The target is a BspA family leucine-rich repeat surface protein from Cylindrotheca closterium, or possibly one domain of it: MEDLLSYSPTFNEDISNWDVSSVTTMRSMFWGAELFNQDLSSWDVSSVTSMRSMFNSASAFDQDLTSWDVSSVTTTRSMFAEASSFNGDLSSWDVSSVTEMTWMFWLAESFNGDLSSWDVSSVTDMSAIFHEAASFNQNLCAWGLRIPNNADVSIPFVETNCLSTSQPNLTGTPPGPFCHVC

The starting design is a 65-residue minibinder with two helices: LEEEIKEFIEQLEYFITKVEEYRKAVESSGSSGDDDDDFDNVFTKRELIKFLQRLFKKFIKLLKQ

Computed backbone of the complex, before any changes:
């Protein structure tokens, strides 16, 4: 499924009945699909390991993904970058296998989901994860107990609606800030 | 104003770091200079250009202050 609908700016067909249960990568599948906004909640994504750039620049996409089993995913790099309408609830996702979240919500201007419950203990790079996510303001202080001390946390909250946009100090007492003062 | 300048510099430094990573990936892919997108964990040329364009707009905004 890699690149299958990449840069298909007028594509918006109902594909909810596709069998994706054996798919292992959805890298860039809807990259640049600017009109795409179909319900994908019925998809079995449990075999997927890469969702890199899956909805990058899918500016109309805003669907419910709470039913997705993402426990096999190892990278969400740029997954919702420039997905300017997306504001789905991702709090139920098991991201414990994810190692790379770089730019996951870069320019995701409508996103303000509560991700405080995420197990980010395997993440080594979350640089710019919410950079320019202009609506984002969630208390992520719980992340400070989990993120590896050597993870890249460069500019994660710059240009957000966070109470503090300062870069986290991972060895602080307590670690932080994480969008809020901890 | 000083906080806005500090954040701009942080973004610029981040960008420079990502450009260096891209250049190193191109060099290590071989002397042919192929424009392949198999550089995992490195931003693409398009992504770097977009980031730079947005930095330029922010710089112009700072000059208006």
């Amino acid at each position: 499924m890699e690149d299958l609908l990449s840069y298909s700016p007028t594509f918006n067909e109902d594909i909810s009945n596709w069998d994706v249960s054996s798919v292992t990568t959805m890298r860039s599948m809807f990259w640049g699909a600017e009109l795409f906004n179909q319900d994908l909640s019925s998809w079995d994504v449990s075999s997927v390991t890469s969702m890199r750039s899956m909805f990058n620049s899918a500016s109309a996409f805003d669907q419910d993904l709470t039913s997705w089993d993402v426990s096999s995913v190892t990278t969400t790099r740029s997954m919702f970058a420039e997905a300017s309408s997306f504001n789905g609830d991702l709090s139920s996702w098991d991201v414990s296998s994810v190692t790379e979240m770089t730019w996951m919500f870069w320019l995701a201007e409508s996103f303000n989901g509560d991700l405080s419950s995420w197990d980010v203990s395997s993440v080594t790079d979350m640089s710019a994860i919410f950079h320019e996510a202009a609506s984002f303001n969630q208390n992520l202080c719980a992340w400070g107990l989990r993120i590896p001390n050597n993870a890249d946390v460069s500019i994660p909250f710059v240009e957000t609606n966070c109470l503090s946009t300062s870069q986290p100090n991972l060895t602080g007492t307590p670690p932080g800030p994480f969008c809020h003062v901890c | 104003l000083e906080e806005e300048i500090k954040e701009f510099i942080e973004q610029l430094e981040y960008f420079i770091t990502k450009v260096e990573e891209y250049r190193k990936a191109v060099e290590s892919s071989g002397s042919s200079g192929d424009d392949d997108d198999d550089f995992d964990n490195v931003f693409t040329k398009r992504e770097l250009i977009k980031f730079l364009q947005r930095l330029f707009k922010k710089f112009i905004k700072l000059l208006k202050q």

The site is made of the target's loops. At one end are Arg27, Arg52 and Arg77, the middle holds Trp103 and Trp106, and beyond them lie His131, Ile155 and acidic residues such as Glu132 and Asp152. The binder's first helix lies near Ile155, while its second runs from the arginines across the tryptophans to Glu132.

Every structure and binding effect here is inferred by computation, and none has been observed experimentally. Each round alters the parent, meaning the best design so far, and is compared with it.

## Round 1: Position 41

Asn41→Gly leaves predicted binding about where it was. This second-helix asparagine only grazes the target's Arg52, Arg77 and Glu100, as does glycine, so the side chain seems to contribute little. The parent stays.

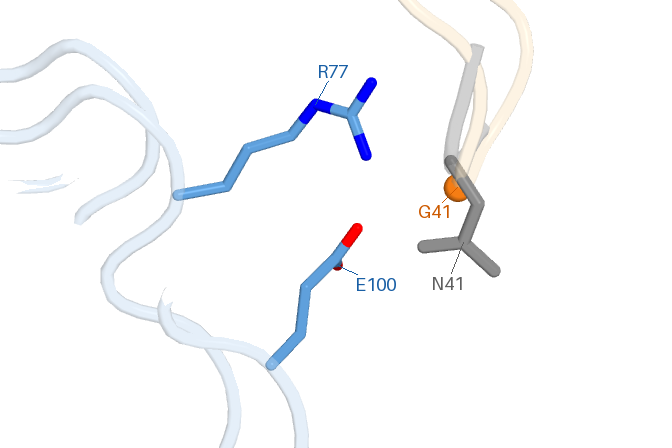
Asn41→Gly near the target's Arg77 and Glu100, with the old side chain in gray, the new in orange and target residues in blue. The close-ups each come from a single predicted structure, whose polar contacts are dashed; the text follows the consensus of the predictions, so the two can differ.

## Round 2: Position 3

Glu3→Lys is predicted to improve binding and is carried forward. Near the start of the first helix, glutamate has no lasting contact with the target, and lysine merely brushes its Thr165. That hardly explains the gain, though a positive charge may suit this acid-rich target.

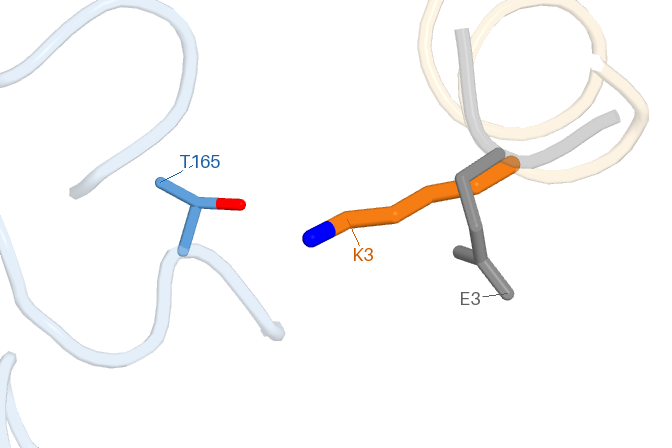
Glu3→Lys beside the target's Thr165.

## Round 3: Positions 7 and 14

With Glu7→Arg and Tyr14→Gln together, the design ranks far worse, and both are dropped. In the parent's first helix, Glu7 rests against the target's Val158 and hydrogen-bonds to Thr165. Tyr14 hydrogen-bonds to the target's Trp103 and Ser127 and lies against Ser127, Ala128, Ser154 and Ile155.

The variant cannot be placed reliably on the target, so its contacts are unknown. Losing a well-seated ring is a plausible cause, but either change could be responsible.

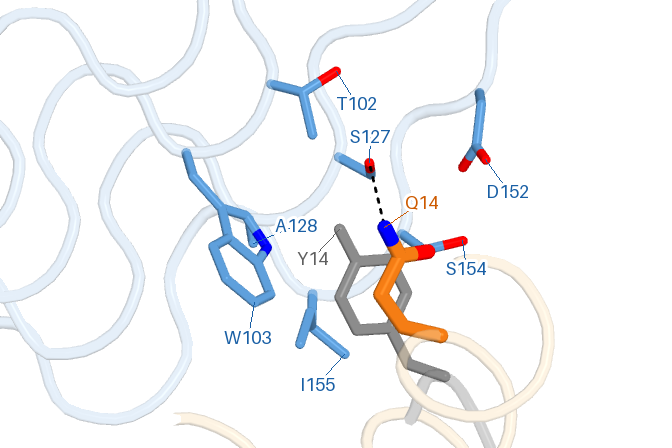
Tyr14→Gln among target residues including Trp103, Ser127, Ala128 and Ile155.

## Round 4: Position 46

Arg46→Lys makes little predicted difference and is not kept. The second-helix arginine leans on the target's Trp31, while lysine finds no regular partner, suggesting that this contact is dispensable.

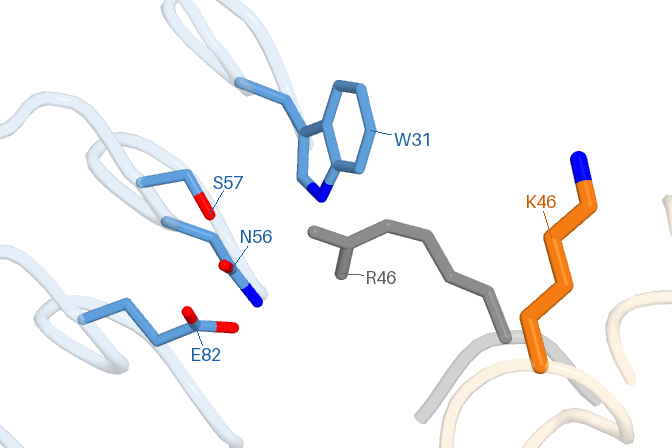
Arg46→Lys near the target's Trp31, Asn56, Ser57 and Glu82.

## Round 5: Position 40

Asp40→His ranks level with the parent, which stays. On the second helix, aspartate's salt bridge to the target's Arg27 becomes a hydrogen bond from histidine. A polar partner may be enough here, even without a negative charge.

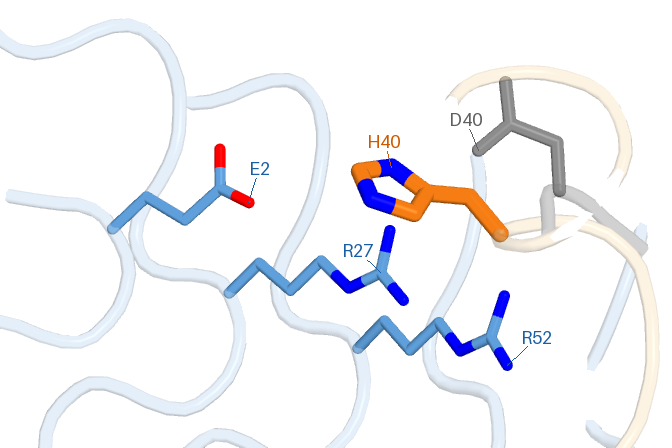
Asp40→His with the target's Glu2, Arg27 and Arg52.

## Round 6: Positions 40 and 46

Combining Asp40→Glu and Arg46→Phe gives a better predicted binder, which becomes the parent. Glutamate, one carbon longer, forms salt bridges with both Arg27 and Arg52 of the target and nestles against Arg52, where the parent's aspartate bridges only Arg27. Phe46 gives up the Trp31 contact and gains no stable replacement.

Elsewhere, the binder's Tyr14 settles against Trp103 as its Phe43 leaves that ring. This round cannot divide the credit between the two changes.

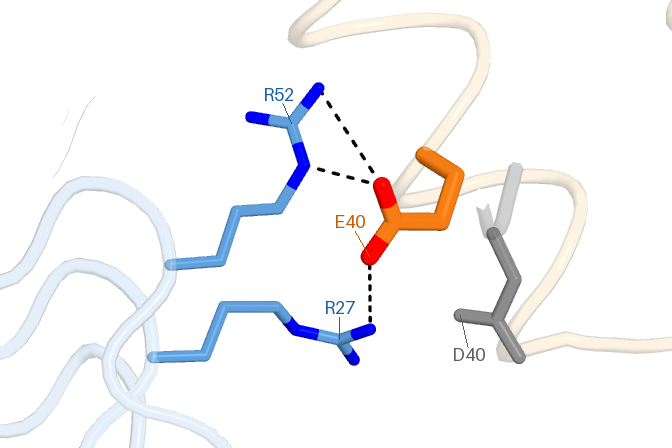
Asp40→Glu with the target's Arg27 and Arg52, the old binder overlaid on the new pose.

## Round 7: Position 14

After Tyr14→Trp, the modelled interaction is about as strong as before, so tyrosine stays. Tryptophan covers the same target residues and keeps the hydrogen bond to Ser127, but loses the one to Trp103. Either aromatic ring appears to fit this patch.

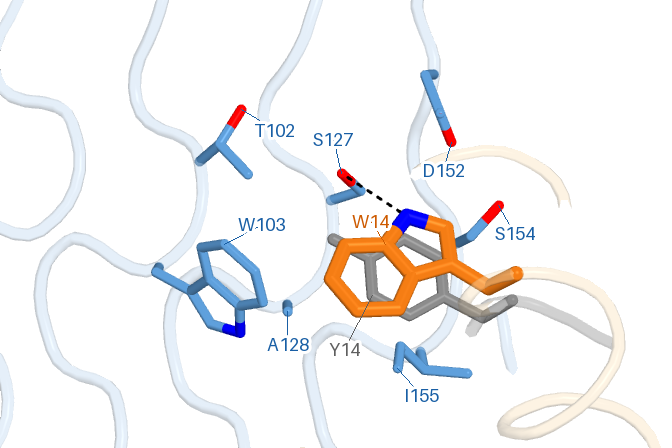
Tyr14→Trp among target residues including Trp103, Ser127, Ser154 and Ile155.

## Round 8: Positions 39 and 44

The pair Phe39→Val and Thr44→Ser is predicted to bind far worse and is discarded. Both positions face the target's arginines from the second helix. Phe39 lies against Arg27, whereas valine offers only a backbone hydrogen bond to Arg52. Thr44 hydrogen-bonds to Arg52 and Arg77, whereas serine scarcely reaches Arg77.

Serine retains a hydroxyl but lacks the methyl group that may help position it. Either loss, or both, could account for the drop.

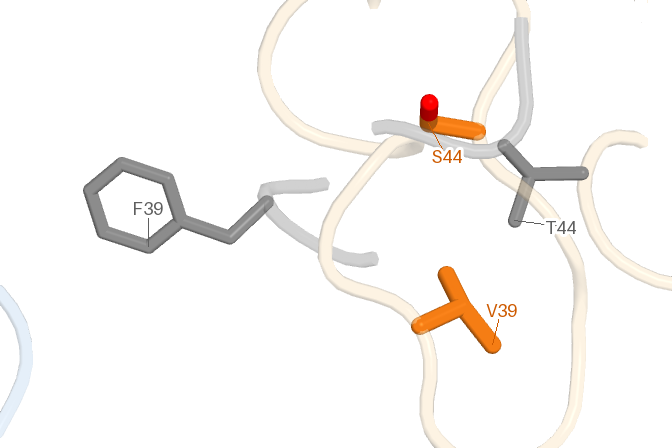
Phe39→Val and Thr44→Ser, with the old binder overlaid on the new pose.

## Round 9: Position 43

The modelled interaction gets stronger with Phe43→Leu, making this the new parent. On the second helix, phenylalanine touches the target's Arg27, Ser28 and Arg52, and leucine keeps just the two arginines. The binder's Phe39 gains a contact with the target's Asp3, and Glu40 shifts its packing from Arg52 to Arg27. The smaller side chain may let its neighbours settle more comfortably.

The gain comes even though the binder's Glu7 loses touch with Val158 and Thr165.

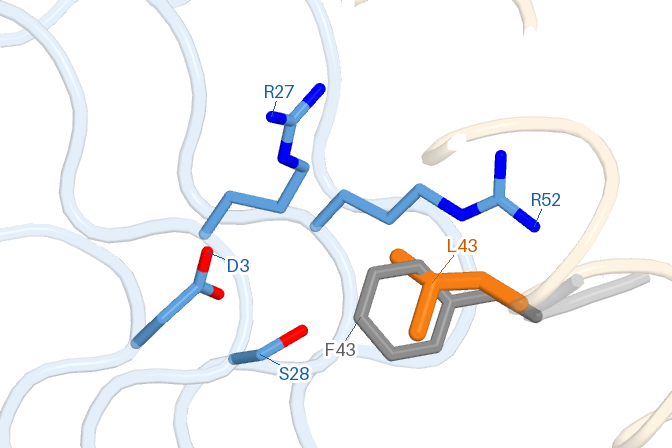
Phe43→Leu with the target's Asp3, Arg27, Ser28 and Arg52.

## Round 10: Position 36

Asp36→Glu has no appreciable effect on predicted binding and is set aside. Either acid, early in the second helix, forms a salt bridge with the target's Arg27 while sitting near the like-charged Glu2. The extra length leaves both relationships intact.

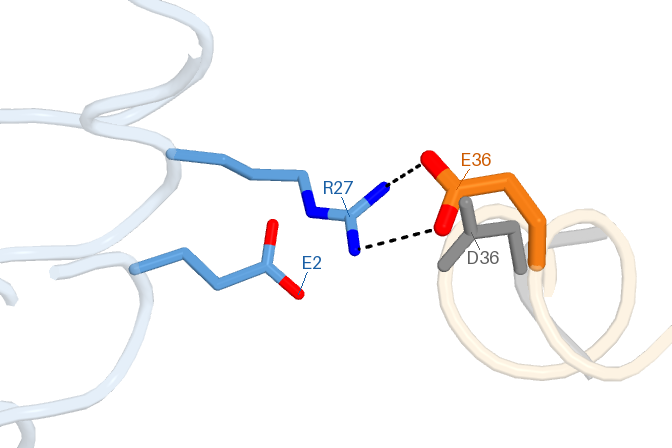
Asp36→Glu with the target's Glu2 and Arg27.

## Round 11: Position 48

Leu48→Trp is predicted to impair binding, so leucine remains. Both side chains press against the target's Trp103 from the second helix, and the larger one finds no additional partner. Crowding is possible, but the contacts do not reveal a clear cause.

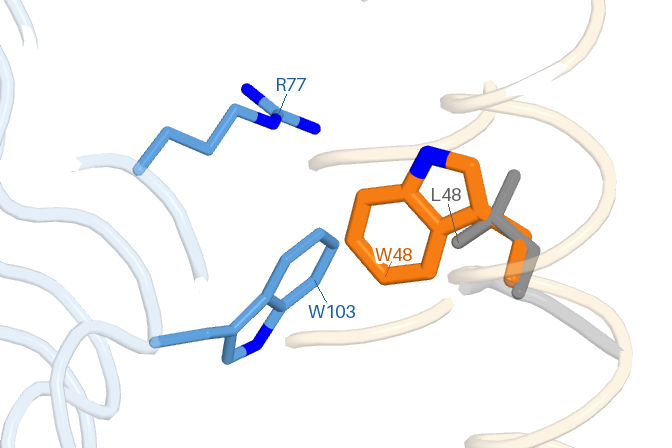
Leu48→Trp beside the target's Arg77 and Trp103.

## Round 12: Position 47

Glu47→Tyr yields a poorer predicted binder and is dropped. Midway along the second helix, glutamate forms salt bridges with the target's Arg52 and Arg77, hydrogen-bonds to Ser78 and touches Trp103. Tyrosine lies against Trp103 and Trp106 but makes none of those polar links, and the binder's Lys18 also loses its bridge to Asp152. Added aromatic contact apparently cannot replace a well-placed charge.

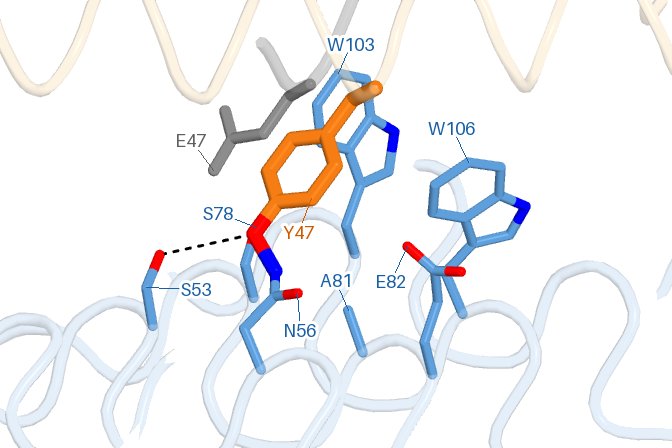
Glu47→Tyr among target residues including Ser78, Glu82, Trp103 and Trp106.

## Round 13: Position 39

Phe39→Gly ranks far worse, leaving the parent in place. The ring's contacts with the target's Asp3 and Arg27 disappear, and glycine only skims Arg52. Glycine can also loosen a helix, so both packing and shape may suffer. This makes the loss of Phe39 a credible contributor in round 8, without clearing Thr44→Ser.

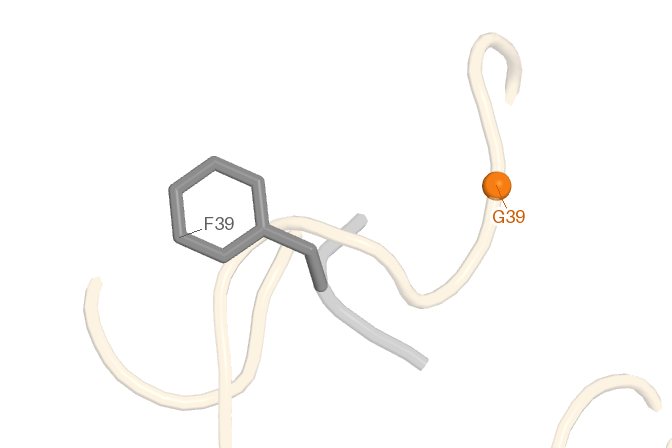
Phe39→Gly, with the old binder overlaid on the new pose.

## Round 14: Position 40

The reversal Glu40→Asp is predicted to bind about equally well, and glutamate is retained. Aspartate now bridges both of the target's Arg27 and Arg52, keeps the packing against Arg27 and adds a backbone hydrogen bond to Arg52. Extra length seems unnecessary in this parent, which cautions against crediting round 6 to Glu40 alone.

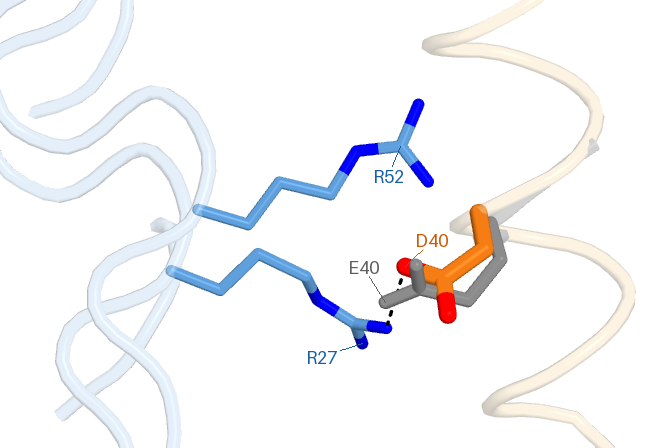
Glu40→Asp with the target's Arg27 and Arg52.

## Round 15: Position 39

With Phe39→Met the ranking barely moves, and phenylalanine stays. Methionine loses the target's Asp3 but still lies against Arg27, a contact that neither valine nor glycine makes. The position seems to need a nonpolar side chain long enough to reach that arginine, with or without a ring.

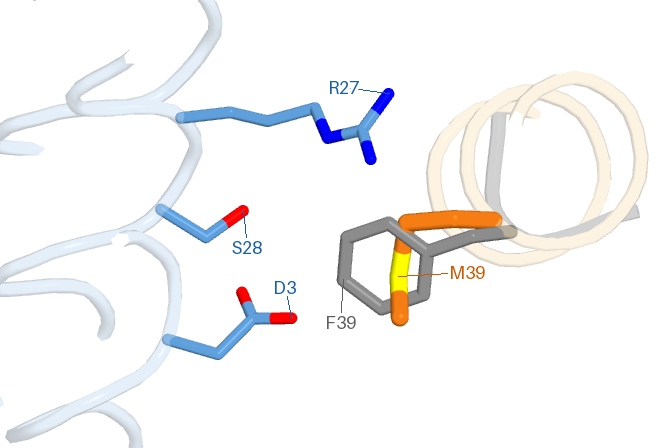
Phe39→Met with the target's Asp3, Arg27 and Ser28.

## What this target wants

The best design is the one from round 9, carrying Glu3→Lys, Asp40→Glu, Phe43→Leu and Arg46→Phe. It ranks far better than the start and has a confidently predicted interface: LEKEIKEFIEQLEYFITKVEEYRKAVESSGSSGDDDDDFENVLTKFELIKFLQRLFKKFIKLLKQ

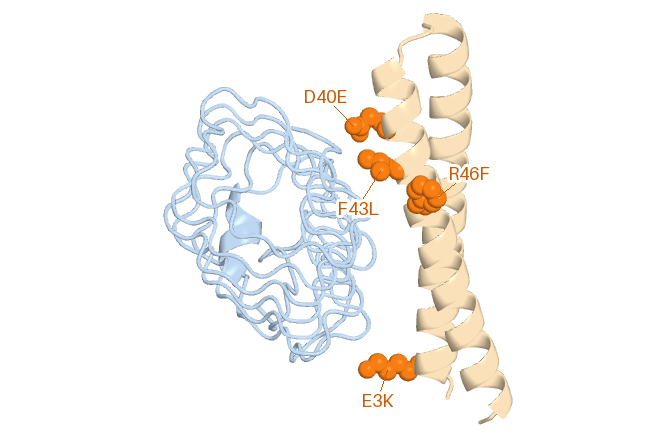
The final complex, with the target in pale blue, the binder in pale orange and side chains that differ from the start as orange spheres.

At the target's arginines, the predictions favor a mix of charge and nonpolar packing from the binder: glutamate at 47, phenylalanine or methionine at 39, and leucine over phenylalanine at 43. Either acid serves at 36 and 40, and Thr44 supplies hydrogen bonds.

Around the target's Trp103, they favor leucine at 48 and accept tyrosine or tryptophan at 14. Lysine is preferred to glutamate at 3. The binder's Lys18, Lys50, Arg54 and Lys58 pair with target acids, and Phe51 rests on Trp106, His131 and Ile155, though none of these five was varied.

The predictions argue against glycine at 39, tyrosine at 47 and tryptophan at 48, and against combining Arg7 with Gln14 or Val39 with Ser44.